Researcher: The target is sarcosine oxidase from an unclassified Bradyrhizobium: MALSSIEIFNLSFLPRSGFKGGGTLSAMQARGLTFENQPNRAFRQDDGTLCLVLAATEVFLLGSLGGNNTRLEELETTWHIEDAKGSYLMPRCHTHAWFALEGDRVPEMLAKLCAVDFRPSVFGDLSIAQTSVARLNSIVLRADLEKRRIYHLLADSTCSSYMLACLKDAAEEFGGRVKDAERLLS

The starting minibinder is: MKDLKFTYLPKDYEELIKEAVEEAVEDVLNGKLKNYIVITLGDKDFVVIFKKTEDGEVEVEVIEV

Modelled complex:
Amino acid sequence: MALSSIEIFNLSFLPRSGFKGGGTLSAMQARGLTFENQPNRAFRQDDGTLCLVLAATEVFLLGSLGGNNTRLEELETTWHIEDAKGSYLMPRCHTHAWFALEGDRVPEMLAKLCAVDFRPSVFGDLSIAQTSVARLNSIVLRADLEKRRIYHLLADSTCSSYMLACLKDAAEEFGGRVKDAERLLS
Amino acid sequence: MKDLKFTYLPKDYEELIKEAVEEAVEDVLNGKLKNYIVITLGDKDFVVIFKKTEDGEVEVEVIEV
């Protein structure tokens, strides 16, 4: 029996945001985000937020696990349609559920739900796959916490319970447990 | 009988966008919704912006994002 088990965390209480449109990368850089135009890559910000470059025209923003989300909130509250410059606010906190997965065998667990190969040898830190997971259009991101390998899963929030059930079922073979998000945040 | 002036309507989504706009326009004009909405149709997103004119028309700009 494997000694390391899979832990499943529900991070849907943390803020998320997004911007889409042809002017998005320029607008986000002008507003203080740091990243490169590299689709399906994520970029760590100095406040602990993550900027996911999903396309040349789209970013998805994940709130900091460390709890400092003032800048993320300001990006939303200071955005106005009248001077959008081709970058439009997408309400992501209400449209996407957010889970995190930790454990040496997470790639094997995900192989039960998804065709993409998430082994660390081929799916590096800060890599993104936009793919189907448990038959739902999903975003999978690897974003390590120092030496802890963490996979993040974003999917339609209306299907949050269904996705959680699929994750628990797939993780059962590996001793999978849903854990309090505090274990990940500390 | 609403005076809606569309500056652009994508051909494959014309009727769906018109329907969504017609359902939203009163709430936008009454302040119940912002002066724009986001419409998702399949795997595409559209931003729809409303501007009221002095002549009683509502200009509707549709942007595929």
């Amino acid at each position: 029996m494997a000694l390391s088990s899979i832990e499943i965390f529900n991070l849907s209480f943390l803020p998320r945001s997004g911007f889409k449109g042809g002017g998005t990368l320029s607008a986000m850089q002008a507003r203080g985000l740091t990243f490169e135009n590299q689709p399906n890559r994520a970029f760590r910000q100095d406040d602990g937020t993550l900027c996911l470059v999903l396309a040349a025209t789209e970013v998805f923003l994940l709130g900091s696990l460390g709890g400092n989300n003032t800048r993320l909130e300001e990006l939303e509250t200071t955005w106005h349609i009248e001077d959008a410059k081709g970058s439009y606010l997408m309400p992501r906190c209400h449209t996407h559920a957010w889970f995190a997965l930790e454990g040496d065998r997470v790639p094997e667990m995900l192989a039960k739900l998804c065709a993409v190969d998430f082994r660390p040898s081929v799916f590096g830190d800060l890599s993104i796959a936009q793919t189907s997971v448990a038959r739902l259009n999903s975003i999978v991101l690897r974003a390590d916490l120092e030496k802890r390998r963490i996979y993040h899963l974003l999917a339609d929030s209306t299907c949050s319970s269904y996705m959680l059930a699929c994750l628990k079922d797939a993780a059962e073979e590996f001793g999978g447990r849903v854990k309090d998000a505090e274990r990940l945040l500390s | 009988m609403k005076d809606l002036k569309f500056t652009y309507l994508p051909k494959d989504y014309e009727e769906l966008i018109k329907e969504a706009v017609e359902e939203a326009v009163e709430d936008v004009l009454n302040g119940k919704l912002k002066n724009y909405i986001v419409i998702t149709l399949g795997d595409k997103d559209f931003v729809v912006i409303f501007k009221k004119t002095e002549d009683g028309e509502v200009e509707v700009e549709v942007i595929e994002v």

Modeller: All structures and binding changes here are computed predictions, not measurements.

Researcher: Does V38N+V65I make the binder bind better?

Modeller: No, predicted binding stays about the same, so the starting design remains the running best. Binder V38, on strand 2, rests against target M90, whereas the polar asparagine only grazes that area. At the binder's C-terminus, isoleucine covers target K20 and Y88 much as valine does.

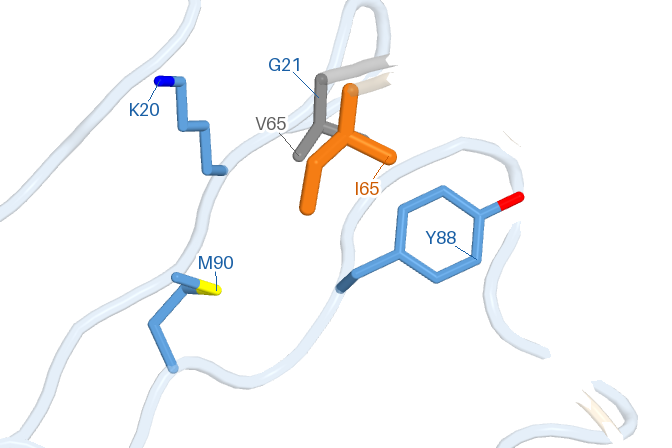
V65I beside target K20, Y88 and M90, with the old side chain gray, the new one orange and target residues blue. The close-ups each come from a single predicted structure, whose polar contacts are dashed; the text counts only contacts that most of the models share.

Researcher: What does D45E+I49P do to affinity?

Modeller: It raises predicted affinity, making this the running best. On binder strand 3, D45 forms a salt bridge with target K20. The longer glutamate also reaches target R92 and M90, which may outweigh approaching the negative E58. Binder P49 keeps the contact with target I81, and binder Y36 gains a hydrogen bond to the target's L89 backbone. Neither mutation can be credited alone.

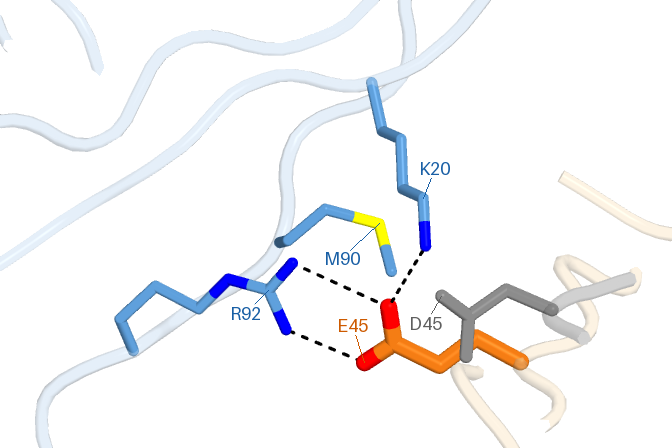
D45E with target K20, M90 and R92.

Researcher: What's the likely effect of D3L+L29K?

Modeller: Likely a gain in binding, and both mutations carry forward. On binder strand 1, D3 has no stable partner, but leucine lies against target P91 and T95, plausibly suiting their nonpolar surfaces. Binder M1 gains target P91 and binder K5 pairs with target D156, though binder V38 leaves target M90. Position 29, in the binder's helix, stays off the interface.

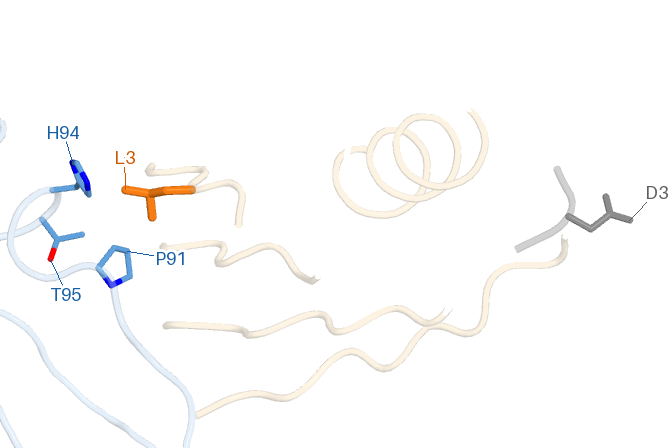
D3L near target P91, H94 and T95, with the old binder laid onto the new pose.

Researcher: Is the M1W+Y36I mutant worse at binding than the running best?

Modeller: Yes, it is predicted to be worse. Tryptophan at the binder's N-terminus keeps target P91 and adds L89 and H94. But isoleucine on strand 2 retains only target W79, losing tyrosine's contact with I81 and its hydrogen bond to L89. Those losses may outweigh the gains.

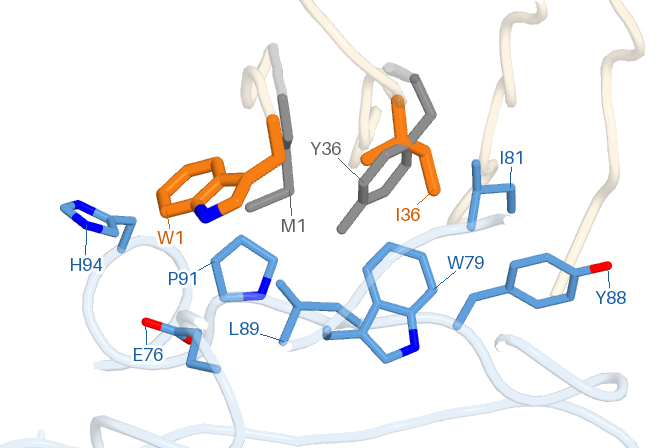
M1W+Y36I among target W79, I81, L89, P91 and H94.

Researcher: Tell me whether Y36L+D43V+I63N affects binding.

Modeller: It seems to: predicted binding weakens sharply. In the running best, binder Y36 engages target W79, I81 and L89, binder D43 brushes target N137 from a loop, and binder I63 on strand 4 meets target Y88. The mutant cannot be placed reliably, so lost aromatic and hydrophobic packing is only a plausible explanation.

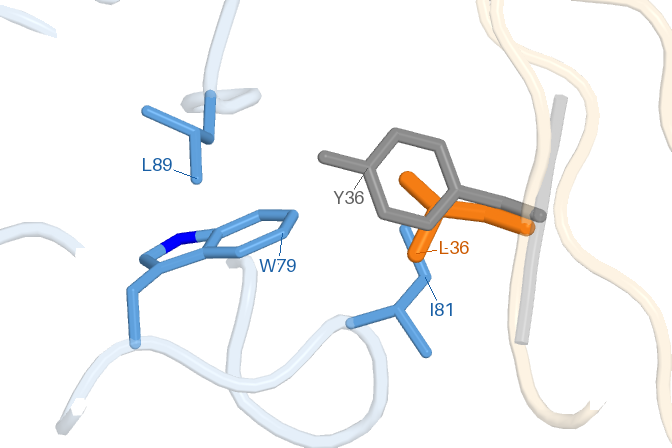
Y36L laid onto the earlier design's pose, beside target W79, I81 and L89.

Researcher: Does Y36W+E45Q improve binding?

Modeller: No, it is predicted to bind far worse, with no dependable docking arrangement. Tryptophan is bulkier than binder Y36 and lacks its hydroxyl, while neutral glutamine cannot form salt bridges with target K20 and R92. Either mutation could be responsible.

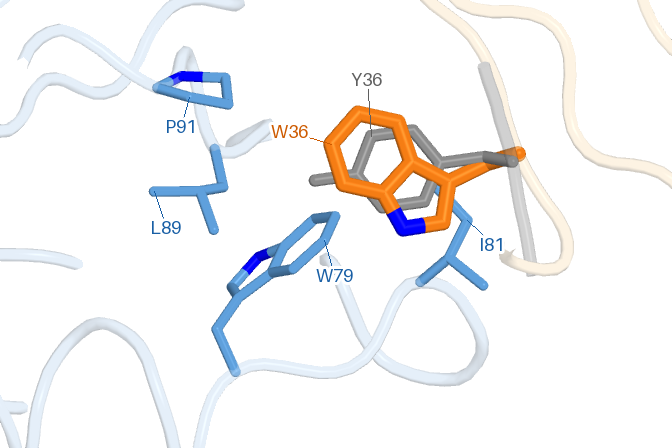
Y36W with target W79, I81, L89 and P91.

Researcher: What does K34E do to affinity?

Modeller: It raises the computed affinity and joins the running best. Neither residue at this binder loop position holds a target contact. Elsewhere, binder T7 gains a hydrogen bond to target T158 and binder V38 settles against target P91. The benefit appears indirect, and the contacts don't show how reversing the charge produces it.

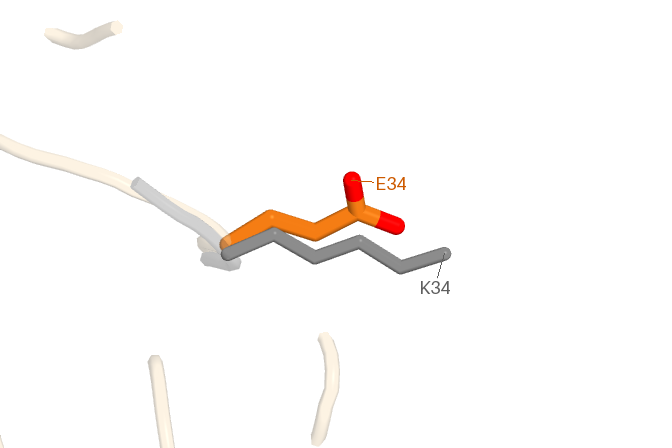
K34E, with no target residue close enough to draw.

Researcher: What's the likely effect of L33E+I63L?

Modeller: Likely a large loss in binding. Binder loop position 33 has no lasting partner either way, and leucine at 63 still meets target Y88. Contacts shift elsewhere: binder Y36 gains target Y88 but loses W79, and binder K5 and T7 release target T95 and T158, respectively. That suggests a less favorable seating.

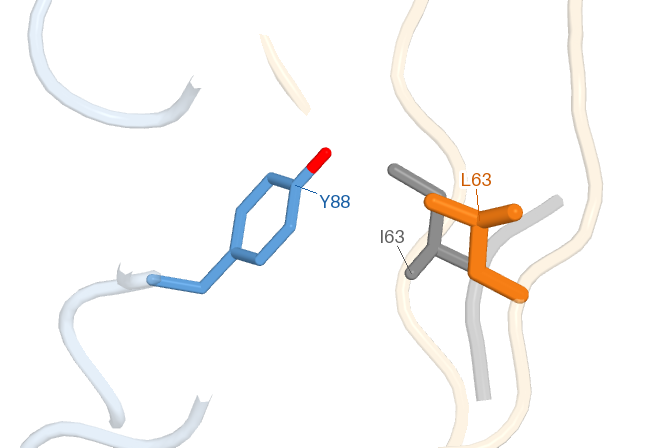
I63L beside target Y88.

Researcher: Is V38F+D43L worse than the running best?

Modeller: Yes, far worse in the prediction. Phenylalanine adds target M90 to valine's P91 contact, while leucine replaces aspartate's hydrogen bond to target N137 with packing. Binder L3 loses target P91 and T95, and binder T7 loses target T158. The larger ring may displace strand 1, although its effect isn't isolated.

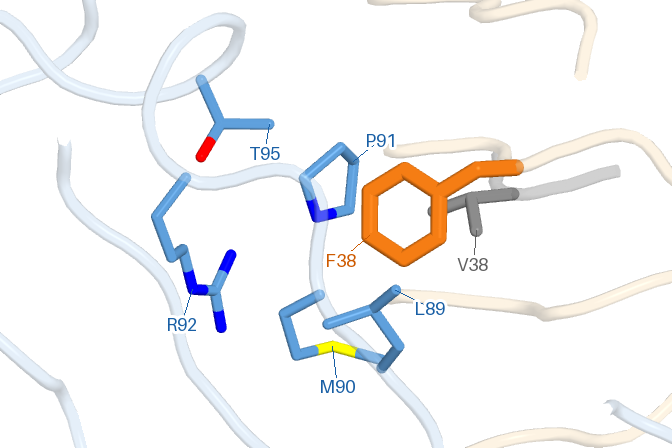
V38F among target L89, M90, P91, R92 and T95.

Researcher: Tell me whether Y36D+T40A changes binding.

Modeller: It seems to: modelled binding weakens greatly, leaving no trustworthy complex. Aspartate would put a short, charged group where tyrosine covers the hydrophobic target residues W79 and I81. Binder T40 only skims target T95, so Y36D is the likelier cause, though that is unproven.

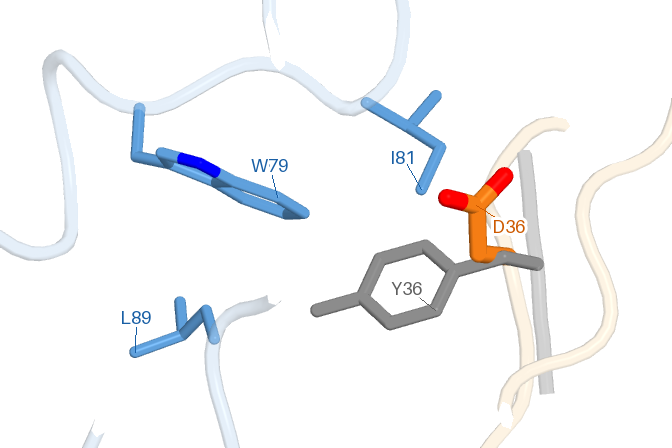
Y36D laid onto the earlier design's pose, near target W79, I81 and L89.

Researcher: Does L3F+I63S give better binding?

Modeller: No, predicted binding falls steeply. Binder L3 touches target P91, H94 and T95, whereas phenylalanine misses T95. The small, polar serine gives up isoleucine's contact with target Y88. Poorer packing at both sites probably contributes.

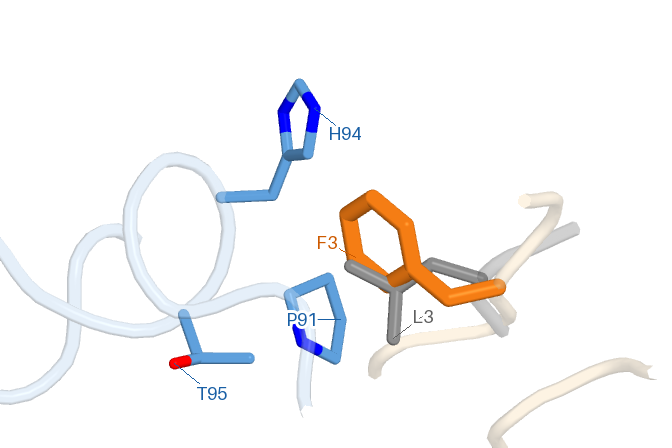
L3F with target P91, H94 and T95.

Researcher: What does I63L alone do to affinity?

Modeller: It reduces predicted affinity. Both side chains lie against target Y88, so the contacts don't explain the loss. Isoleucine branches closer to the backbone, which may better suit the strand or the fit against that ring. The drop is smaller than with L33E+I63L.

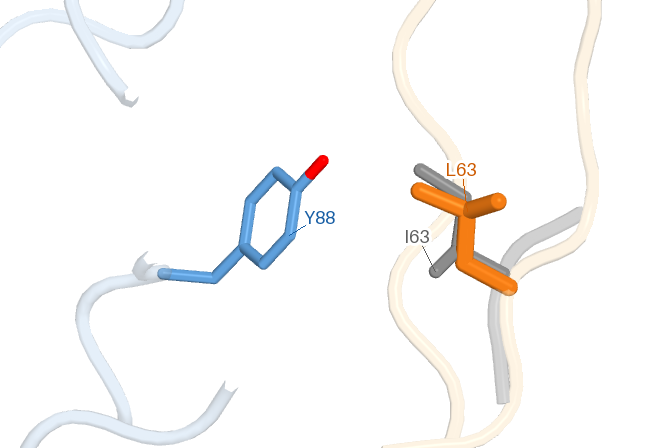
I63L against target Y88.

Researcher: What's the likely effect of L33E+D43I+F50L?

Modeller: Likely a gain in binding, and all three carry forward. Binder positions 33 and 50 stay off the interface, and isoleucine at 43 trades a hydrogen bond to target N137 for a glancing touch. Meanwhile, binder Y36 gains target Y88 and the L89 backbone hydrogen bond, and binder V38 regains target M90. Strand 2 may sit better, but no single mutation earns the credit, and L33E also appears in an earlier losing pair.

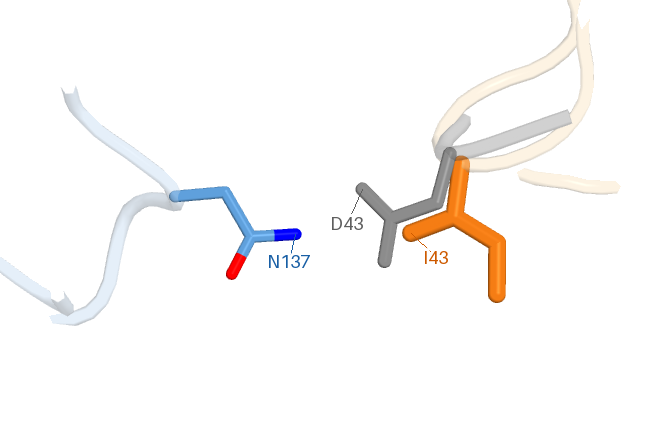
D43I beside target N137.

Researcher: Is V65R worse than the running best?

Modeller: Yes, it is predicted to be far worse, with no reliable placement on the target. Binder V65 nestles among target K20, Y88 and M90, and its backbone hydrogen-bonds to K20. A long, positive arginine may crowd that site and repel the lysine.

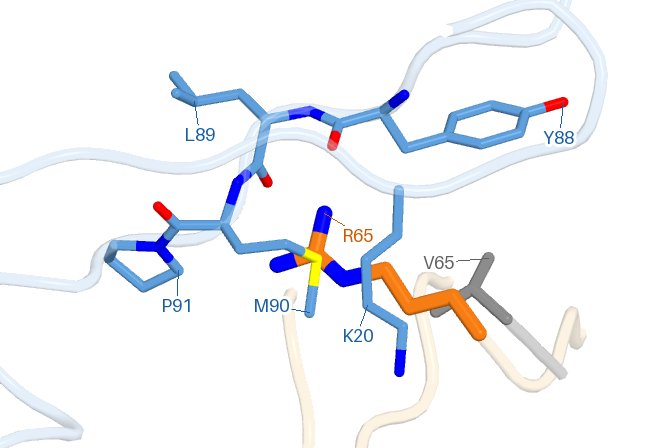
V65R laid onto the earlier design's pose, near target K20, Y88 and M90.

Researcher: Tell me whether L3N+K5Q affects binding.

Modeller: It seems to: predicted binding weakens. Asparagine loses leucine's hold on target P91, H94 and T95. Glutamine hydrogen-bonds to target D156 and the T95 backbone but gives up lysine's salt bridge with D156. Binder M1 also loses target P91, and binder N35 and Y36 lose target I81. The new hydrogen bonds apparently don't compensate.

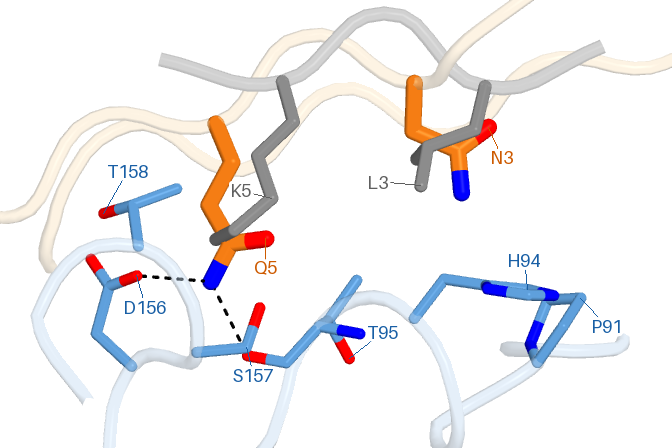
L3N+K5Q among target P91, H94, T95, D156 and T158.

Researcher: Which design is best overall?

Modeller: The one carrying D3L+L29K+L33E+K34E+D43I+D45E+I49P+F50L, which has a confidently modelled interface and is predicted to bind far better than the start: MKLLKFTYLPKDYEELIKEAVEEAVEDVKNGKEENYIVITLGIKEFVVPLKKTEDGEVEVEVIEV

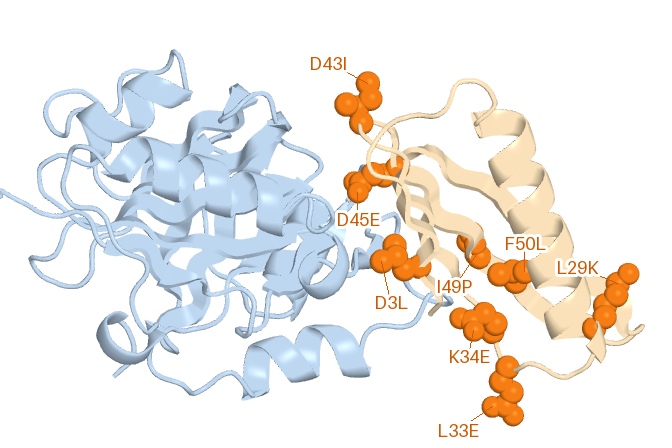
The final complex, with the target pale blue, the binder pale orange and side chains that differ from the start as orange spheres.

Researcher: What does this target want from a binder?

Modeller: The predictions favor closely fitted hydrophobic packing supported by complementary charges. They prefer tyrosine at binder position 36, covering target W79, I81 and Y88 and hydrogen-bonding to the L89 backbone. Aliphatic side chains supply much of the rest: binder L3 on target P91, H94 and T95, binder V38 on target M90 and P91, and binder V47, I63 and V65 around target Y88. Binder E45 pairs with target K20 and R92, binder K5 pairs with target D156, and binder T7 hydrogen-bonds to target T158.

On the binder, they disfavor arginine at 65 and even the conservative leucine at 63. With less certainty, because the mutations come in combinations, they also disfavor replacing Y36, neutralizing K5 or E45, putting phenylalanine at 3 or 38, and making 3 or 63 polar.